# Reading a nanobody interface with a HEPN domain protein

The starting design is a nanobody, a single antibody domain, modelled with all three CDR loops against a helical face of its target, a HEPN domain-containing protein from Bacteroidales.

Target: MRQENGSVRKLRELLDDKIAAVESVMRKGLESASTDYCRFFEWKAAYLYKGELLRGHYRLLRNKVGRTDDVEDLKRYFGDIARYHKERLASGRPAGSGAHPMADTCHALSLECSRQVLKDCLEFSRLLSIGQPEQDVKEENGQPVKHRTNGLKR

Starting nanobody: QVQLVESGGGLVQAGGSLRLSCAASGRTSIIRGMGWFRQAQGKEREFVATISFSDDKTYYTNSVKGRFTISRDDATNTVYLQMNSLKPEDTAIYYCAAMNLLRGPFVPDEEVYDYWGQGTQVTVSS

Modelled complex:
Amino acid sequence: MRQENGSVRKLRELLDDKIAAVESVMRKGLESASTDYCRFFEWKAAYLYKGELLRGHYRLLRNKVGRTDDVEDLKRYFGDIARYHKERLASGRPAGSGAHPMADTCHALSLECSRQVLKDCLEFSRLLSIGQPEQDVKEENGQPVKHRTNGLKR
Amino acid sequence: QVQLVESGGGLVQAGGSLRLSCAASGRTSIIRGMGWFRQAQGKEREFVATISFSDDKTYYTNSVKGRFTISRDDATNTVYLQMNSLKPEDTAIYYCAAMNLLRGPFVPDEEVYDYWGQGTQVTVSS
Repeated sequence: MRQENGSVRKLRELLDDKIAAVESVMRKGLESASTDYCRFFEWKAAYLYKGELLRGHYRLLRNKVGRTDDVEDLKRYFGDIARYHKERLASGRPAGSGAHPMADTCHALSLECSRQVLKDCLEFSRLLSIGQPEQDVKEENGQPVKHRTNGLKR
Repeated sequence: QVQLVESGGGLVQAGGSLRLSCAASGRTSIIRGMGWFRQAQGKEREFVATISFSDDKTYYTNSVKGRFTISRDDATNTVYLQMNSLKPEDTAIYYCAAMNLLRGPFVPDEEVYDYWGQGTQVTVSS
């Protein structure tokens, strides 16, 4: 029977904290919507849109991390996600190409979220590497192995 | 990148049941939700049901609520549409569709679905 990985447990807790933080920001932003819609639109709507995207992102990751303690599967999963968002950020979208009046703005906000997701994937992979119960030090003639192992320990 | 393959369609009498399956393959880690659309002859394709992978919430068009159930297999990249109490107006080609990460809020519009299957015919005889 596989023993629960301490780093995977910490990652579950981190994701729960990130979900709670986004939901708190969204709840506070929504409080202003009933009193002055123009001010809400100017100051809060973009944060709520990004909050919804990031909440979905963290919940999706939380579901995956909740189903397995397999660290290598999780690292592969975060690598796939990071690669997708790198591709999104590199491809761009021309202004005025969207199907509705807010399309360019929504796309720009989603790209800000893609940048955050890339940072998340790095953080989560580092946390998983710190928690491995046994870490094989790979021998290299004449040089230490340059993995993220030293950079991921906390 | 993502391939979707539907199965389970066929001919059934009114009042009967069918279960559709959609298997996703390829780069499935980038799917945040999957759902079903249908297109009857001479009509526009319409939303039927969808399930979000972030929280397993399900959404249905009104005409199928209480009769159709969408579900997913946690161990695979497969979603199912259990169709009960079928009516002749349910006759259509049923398409599986999948949504990429960060495609905006979950909605029943087909423009937010990035991958599509080839469709499977469901025919409900009276």

Residues are numbered sequentially along each chain, without an antibody numbering scheme. In CDR1, R27 and I30 rest against target Y84, and S29 against target Y77. CDR2 lies along target G56, R59, L60 and N63, while framework D74 forms a salt bridge with target R67. CDR3 puts N100 and L101 beside target Y84 and tucks L102 among target L53, H85, C113 and S114.

Every structure and outcome here comes from computation, with nothing measured in an assay. In each round, a script makes substitutions in the running best nanobody, and the result is compared with that design.

## Round 1: M99K+P105L

Neither M99 nor P105 in CDR3 holds a steady contact with the target. What happens with lysine and leucine in their places?

Prediction: The variant is predicted to bind more weakly, so the starting design stays. K99 finds no partner, and L105 only grazes target E52. The salt bridge from binder D55 to target R59 disappears, which may account for part of the loss.

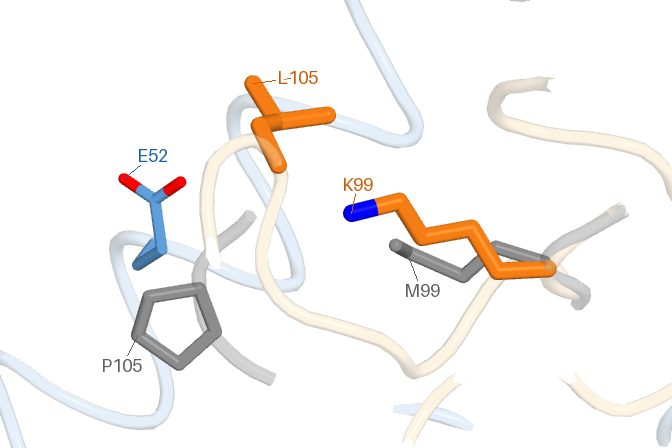
M99K+P105L near target E52, with the old binder overlaid on the new pose, old side chains in gray, new ones in orange and target residues in blue. In every panel, a dashed line is a polar contact in that particular model; the text counts only contacts that most of the models share.

## Round 2: S29R+L102Q

S29 touches target Y77, and L102 fills the pocket lined by target L53, H85, C113 and S114. How do arginine and glutamine compare?

Prediction: Modelled binding weakens. R29 gains a salt bridge with target D80 but sits near the like-charged target R76. Q102 leaves the pocket and hydrogen-bonds to target Y84 and R88, probably a poor trade for a buried leucine.

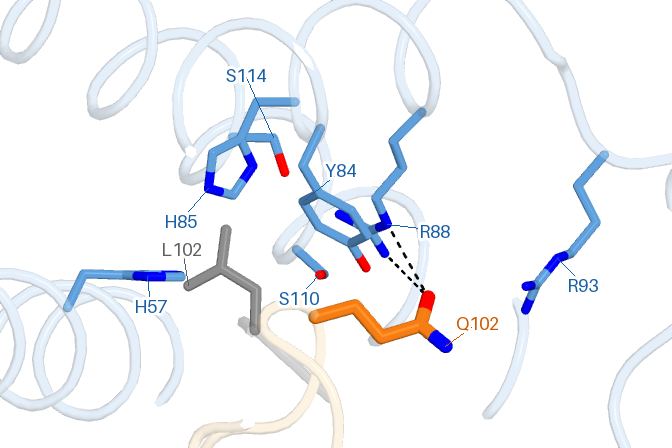
L102Q with target H57, Y84, H85 and R88.

## Round 3: S54G+L101Q

S54 lies against target G56, R59 and L60, with a backbone hydrogen bond to target N63. L101 contacts target I81 and Y84. What do glycine and glutamine do here?

Prediction: This pair is predicted to bind much more weakly. No reliable pose emerges, so any explanation is tentative: glycine may loosen CDR2, and glutamine may be too polar for the leucine's site.

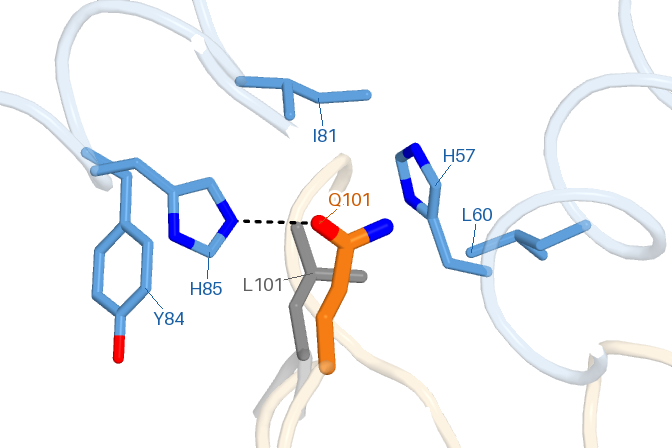
L101Q with target H57, I81, Y84 and H85.

## Round 4: F53E+D56E

In CDR2, the backbone of F53 hydrogen-bonds to target N63, and D56 brushes target R67. What if both become glutamate?

Prediction: Much weaker binding is expected, and the model cannot place the nanobody with confidence. Removing the aromatic ring might alter the loop's shape, but there are no dependable contacts to check.

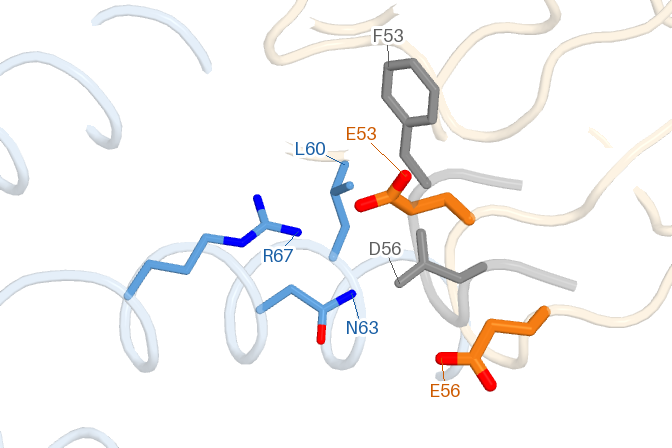
F53E+D56E with target L60, N63 and R67.

## Round 5: R32Y+N100A

R32 in CDR1 makes only glancing contact with target L60, while N100 rests on target Y84. How do tyrosine and alanine fare?

Prediction: The design is predicted to bind more tightly and becomes the running best. Y32 settles against target G56, A100 touches target Y84 lightly, and binder L102 adds target H57 to its neighbors. Glycine leaves room on a helix surface that a flat ring may suit, though either substitution could supply the gain.

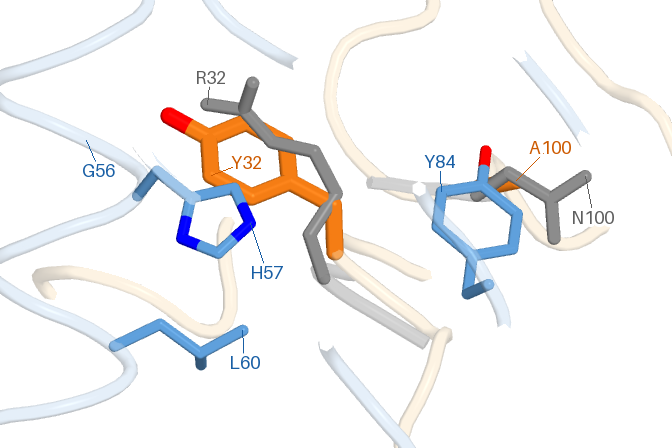
R32Y+N100A with target G56, H57, L60 and Y84.

## Round 6: Y32N+L102Y

Y32 now covers target G56, and L102 occupies its pocket. What follows from asparagine at 32 and tyrosine at 102?

Prediction: Computed binding is weaker. N32 touches target L60 instead, and Y102 lies outside the pocket against target Y84 and R88. The tyrosine may be too long or too polar at its tip to fit.

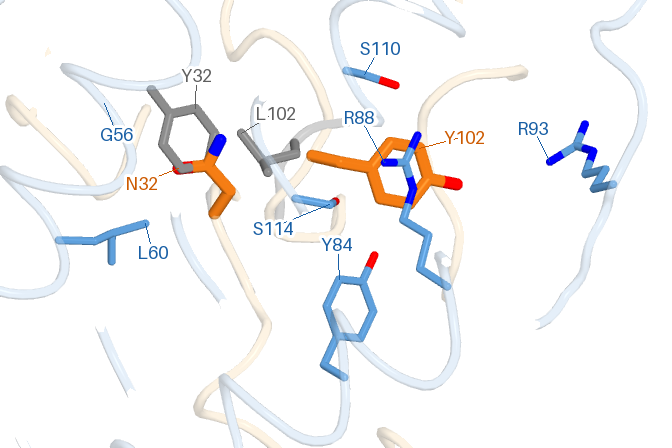
Y32N+L102Y with target G56, L60, Y84 and R88.

## Round 7: Y32L+L101F

Y32 sits on target G56. L101 contacts target H57 and Y84, also bonding to the latter through its backbone. What do leucine and phenylalanine, respectively, bring?

Prediction: The variant is predicted to bind far more weakly, with no trustworthy pose. Phenylalanine may crowd the site at 101, but the loss of the ring at 32 could also matter.

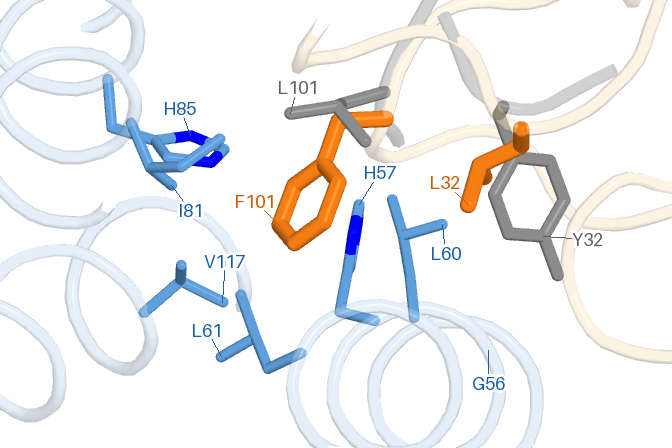
Y32L+L101F with target G56, H57, L60 and I81.

## Round 8: R27L+G104D

R27 hydrogen-bonds to the backbone of target D80, lies on Y84 and pairs with E87, close to the like-charged R83. G104 in CDR3 skims target Y49 and L53. What is the effect of leucine and aspartate?

Prediction: Weaker binding is predicted. L27 only leans on target D80, and D104 just reaches target Y49 and H100. Arginine's polar bonds seem to outweigh any repulsion from target R83.

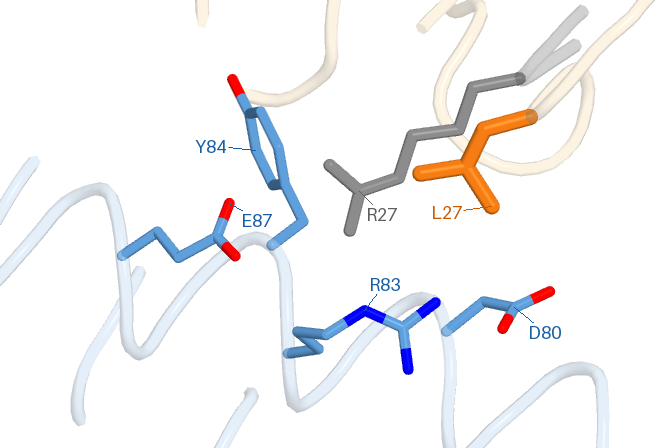
R27L with target D80, R83, Y84 and E87.

## Round 9: S54A+L102F

S54 contacts target G56 and N63, and L102 sits in the pocket. How does the interface respond to alanine and phenylalanine?

Prediction: Predicted binding is essentially unchanged, and the round 5 design remains the running best. A54 keeps the backbone bond to target N63 and also touches target L60. F102 retains all the leucine's neighbors and adds target V117, suggesting that the pocket accepts a nonpolar ring.

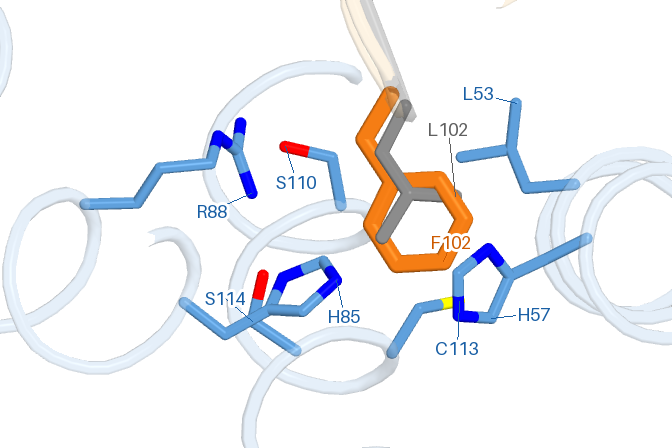
L102F with target L53, H57, H85, C113 and S114.

## Round 10: Y32F+L102P

Y32 lies over target G56, while L102 extends to target H85, C113 and S114. What changes with phenylalanine and proline?

Prediction: The pair is expected to bind more weakly. F32 keeps target G56 and adds H57 and L60. P102 reaches only target L53, G56 and H57, so the partly emptied pocket is the likelier cause.

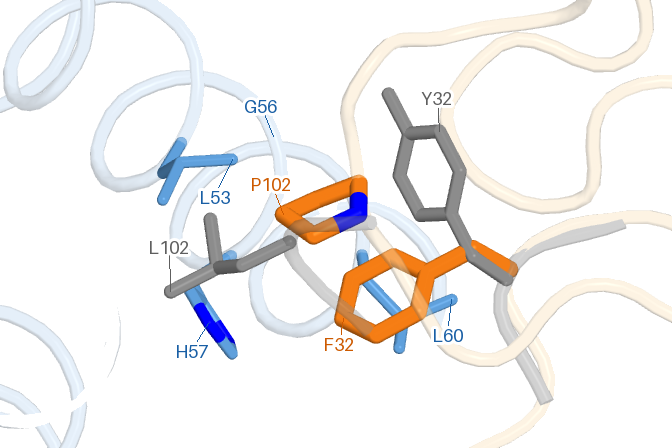
Y32F+L102P with target L53, G56, H57 and L60, the old binder overlaid on the new pose.

## Round 11: R27E+I31F

R27 engages target D80, Y84 and E87, and I31 grazes target L60. What comes of reversing the charge at 27 and adding a ring at 31?

Prediction: Modelled binding drops sharply. E27 pairs with target R83 but gives up the arginine's other partners, while F31 still only grazes target L60. A negative charge probably sits badly near target D80 and E87.

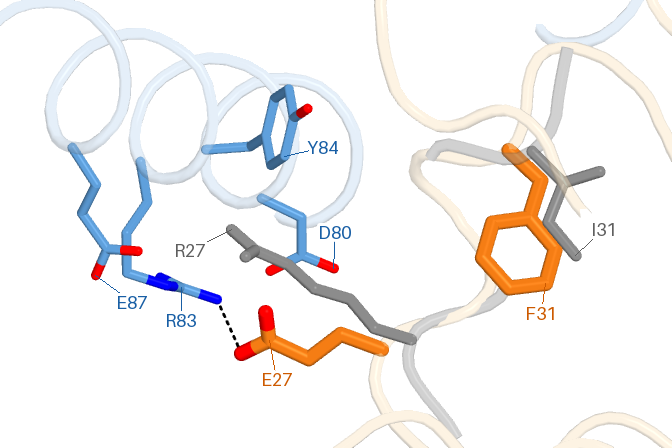
R27E+I31F with target D80, R83, Y84 and E87.

## Round 12: A100G+P105L

A100 lightly touches target Y84, and in the running best P105 rests on target Y49. How do glycine and leucine perform?

Prediction: Much weaker binding is predicted. G100 stays near target Y84, L105 has no stable contact, and binder R103 approaches the like-charged target R88. Glycine may make CDR3 too flexible to hold its position.

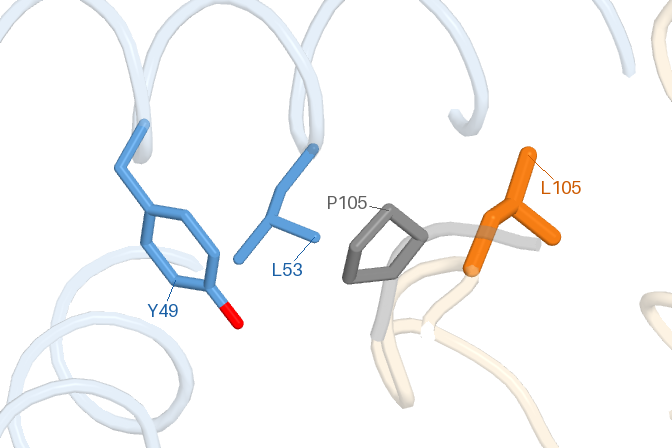
P105L with target Y49 and L53.

## Round 13: Y32K+S54T

Y32 and S54 both touch target G56, and the S54 backbone bonds to target N63. What happens with lysine and threonine?

Prediction: This design is predicted to bind far more weakly. K32 scarcely reaches target L60. T54 contacts target R59 and L60 but loses the N63 bond, and binder D55 loses its salt bridge. Threonine's branched side chain may push CDR2 out of place.

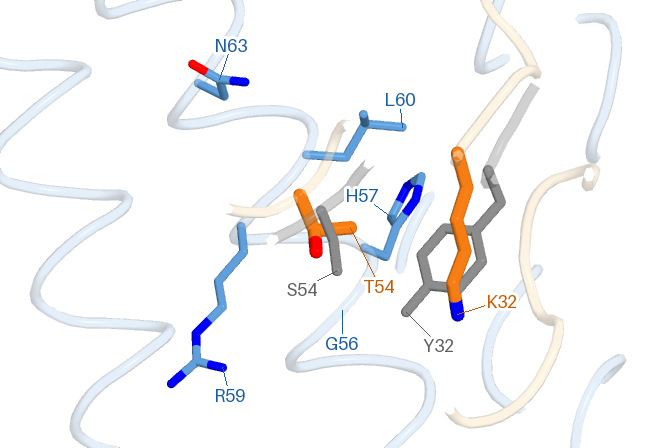
Y32K+S54T with target G56, R59, L60 and N63.

## Round 14: D55E+L102P

D55 forms a salt bridge with target R59, and L102 fills the pocket. What results from a longer acid at 55 and proline at 102?

Prediction: Computed binding weakens, and the pose shifts. E55 preserves the bridge, but P102 again falls short of target H85, C113 and S114. Binder L101 also comes away from target H57 and Y84, suggesting that CDR3 is less well seated.

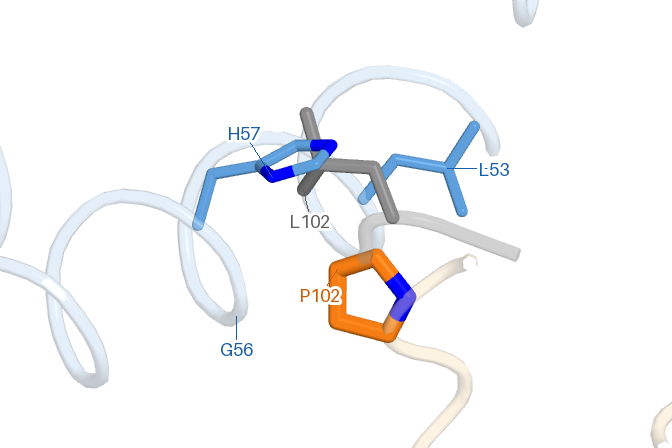
L102P with target L53, G56 and H57, the old binder overlaid on the new pose.

## Round 15: R27T+Y32P

R27 ties CDR1 to target D80, Y84 and E87, and Y32 covers target G56. How do threonine and proline compare?

Prediction: The variant is expected to bind much more weakly. T27 makes no lasting contact, and P32 merely brushes target L60. Both are probably too short to replace what was there, and proline may also distort the loop.

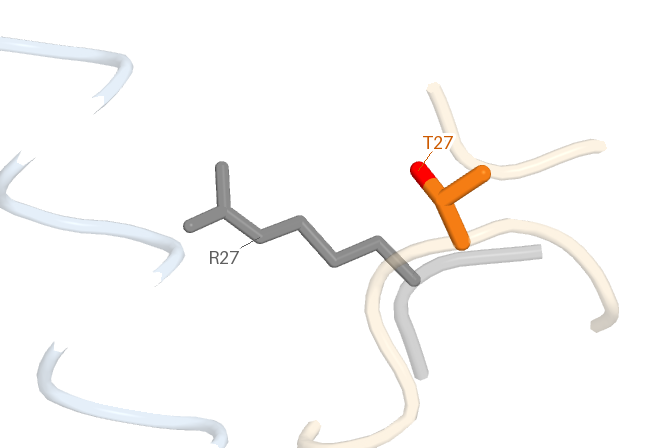
R27T, with the old binder overlaid on the new pose and no target residue near enough to draw.

## Round 16: P105L+E111S

In CDR3, P105 rests on target Y49, while E111 just reaches target A99. What do leucine and serine do together?

Prediction: Tighter binding is predicted, making this the running best. L105 lies against target Y49, E52 and L53, while S111 still only skims target A99. The broader packing plausibly helps, but P105L made little contact in rounds 1 and 12. Its fit seems to depend on the rest of the loop, and E111S may share the credit.

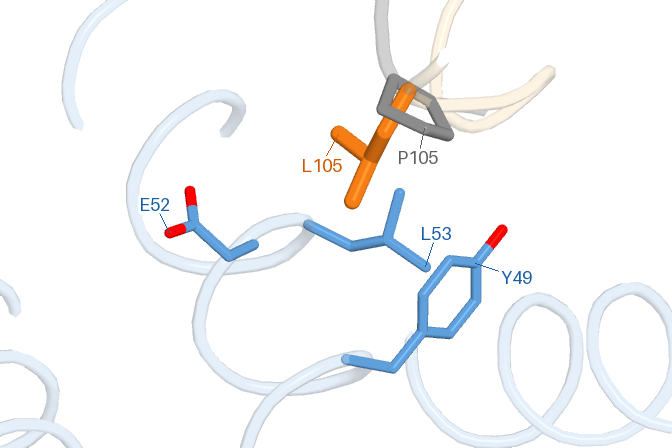
P105L with target Y49, E52 and L53.

## Round 17: Y32R+L102D

Y32 sits on target G56, and L102 is in its pocket. What if arginine returns at 32 and aspartate takes 102?

Prediction: Modelled binding is far weaker. R32 contacts target L60, and D102 abandons the pocket for a salt bridge with target R88 and a hydrogen bond to target Y84. Binder L101 and L105 lose contacts too. Burying a charge is costly, which may explain why the aspartate turns away.

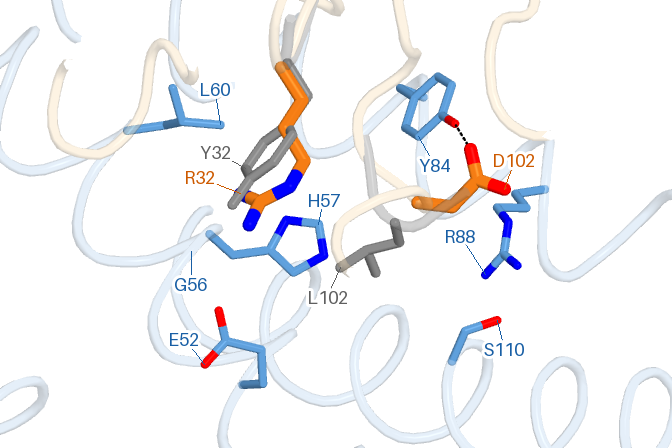
Y32R+L102D with target G56, L60, Y84 and R88.

## Round 18: S54T+S111A

S54 touches target G56 and bonds to target N63, while S111 skims target A99. How do threonine and alanine fare?

Prediction: The pair is predicted to bind much more weakly. A111 has no steady contact. T54 keeps target G56 but loses the N63 bond, as in round 13, which casts suspicion on threonine without isolating its effect.

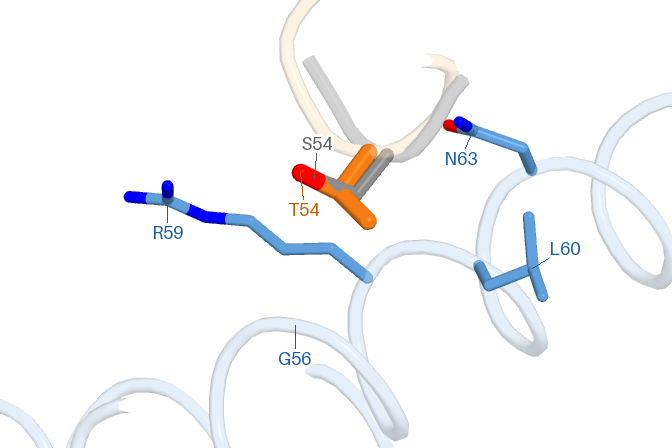
S54T with target G56, R59, L60 and N63.

## The final design

The overall best is the round 16 design, carrying R32Y+N100A+P105L+E111S. It is predicted to bind much more tightly than the start, with a confidently modelled interface.

Final nanobody: QVQLVESGGGLVQAGGSLRLSCAASGRTSIIYGMGWFRQAQGKEREFVATISFSDDKTYYTNSVKGRFTISRDDATNTVYLQMNSLKPEDTAIYYCAAMALLRGLFVPDESVYDYWGQGTQVTVSS

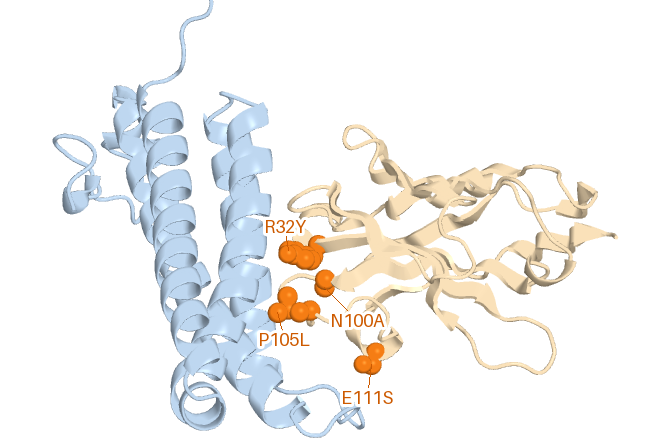
The final complex, with the target in pale blue, the binder in pale orange and side chains that differ from the start as orange spheres.

## What this target wants from a binder

Because the substitutions came in pairs, lessons about single positions are inferences. In CDR3, the predictions favor leucine at 102, or possibly phenylalanine, filling the pocket of target L53, H57, H85, C113 and S114. Glutamine, aspartate and tyrosine leave that pocket, and proline underfills it. They also favor L101 against target H57 and Y84, alanine rather than glycine at 100, and, alongside A100 and S111, L105 on target Y49, E52 and L53.

In CDR1, the predictions favor arginine at 27, bridging target D80 and E87, and an aromatic ring at 32 over target G56, with tyrosine the best supported. S29 and I30 add contacts with target Y77 and Y84, respectively.

In CDR2, they favor keeping F53 and a serine or alanine at 54, preserving the backbone bonds to target N63, and avoiding threonine or glycine there. Binder D55 and D74 supply the acids that pair with target R59 and R67. New salt bridges are no sure gain in these models: variants that win one by giving up the pocket at 102 or the arginine at 27 are predicted to bind more weakly.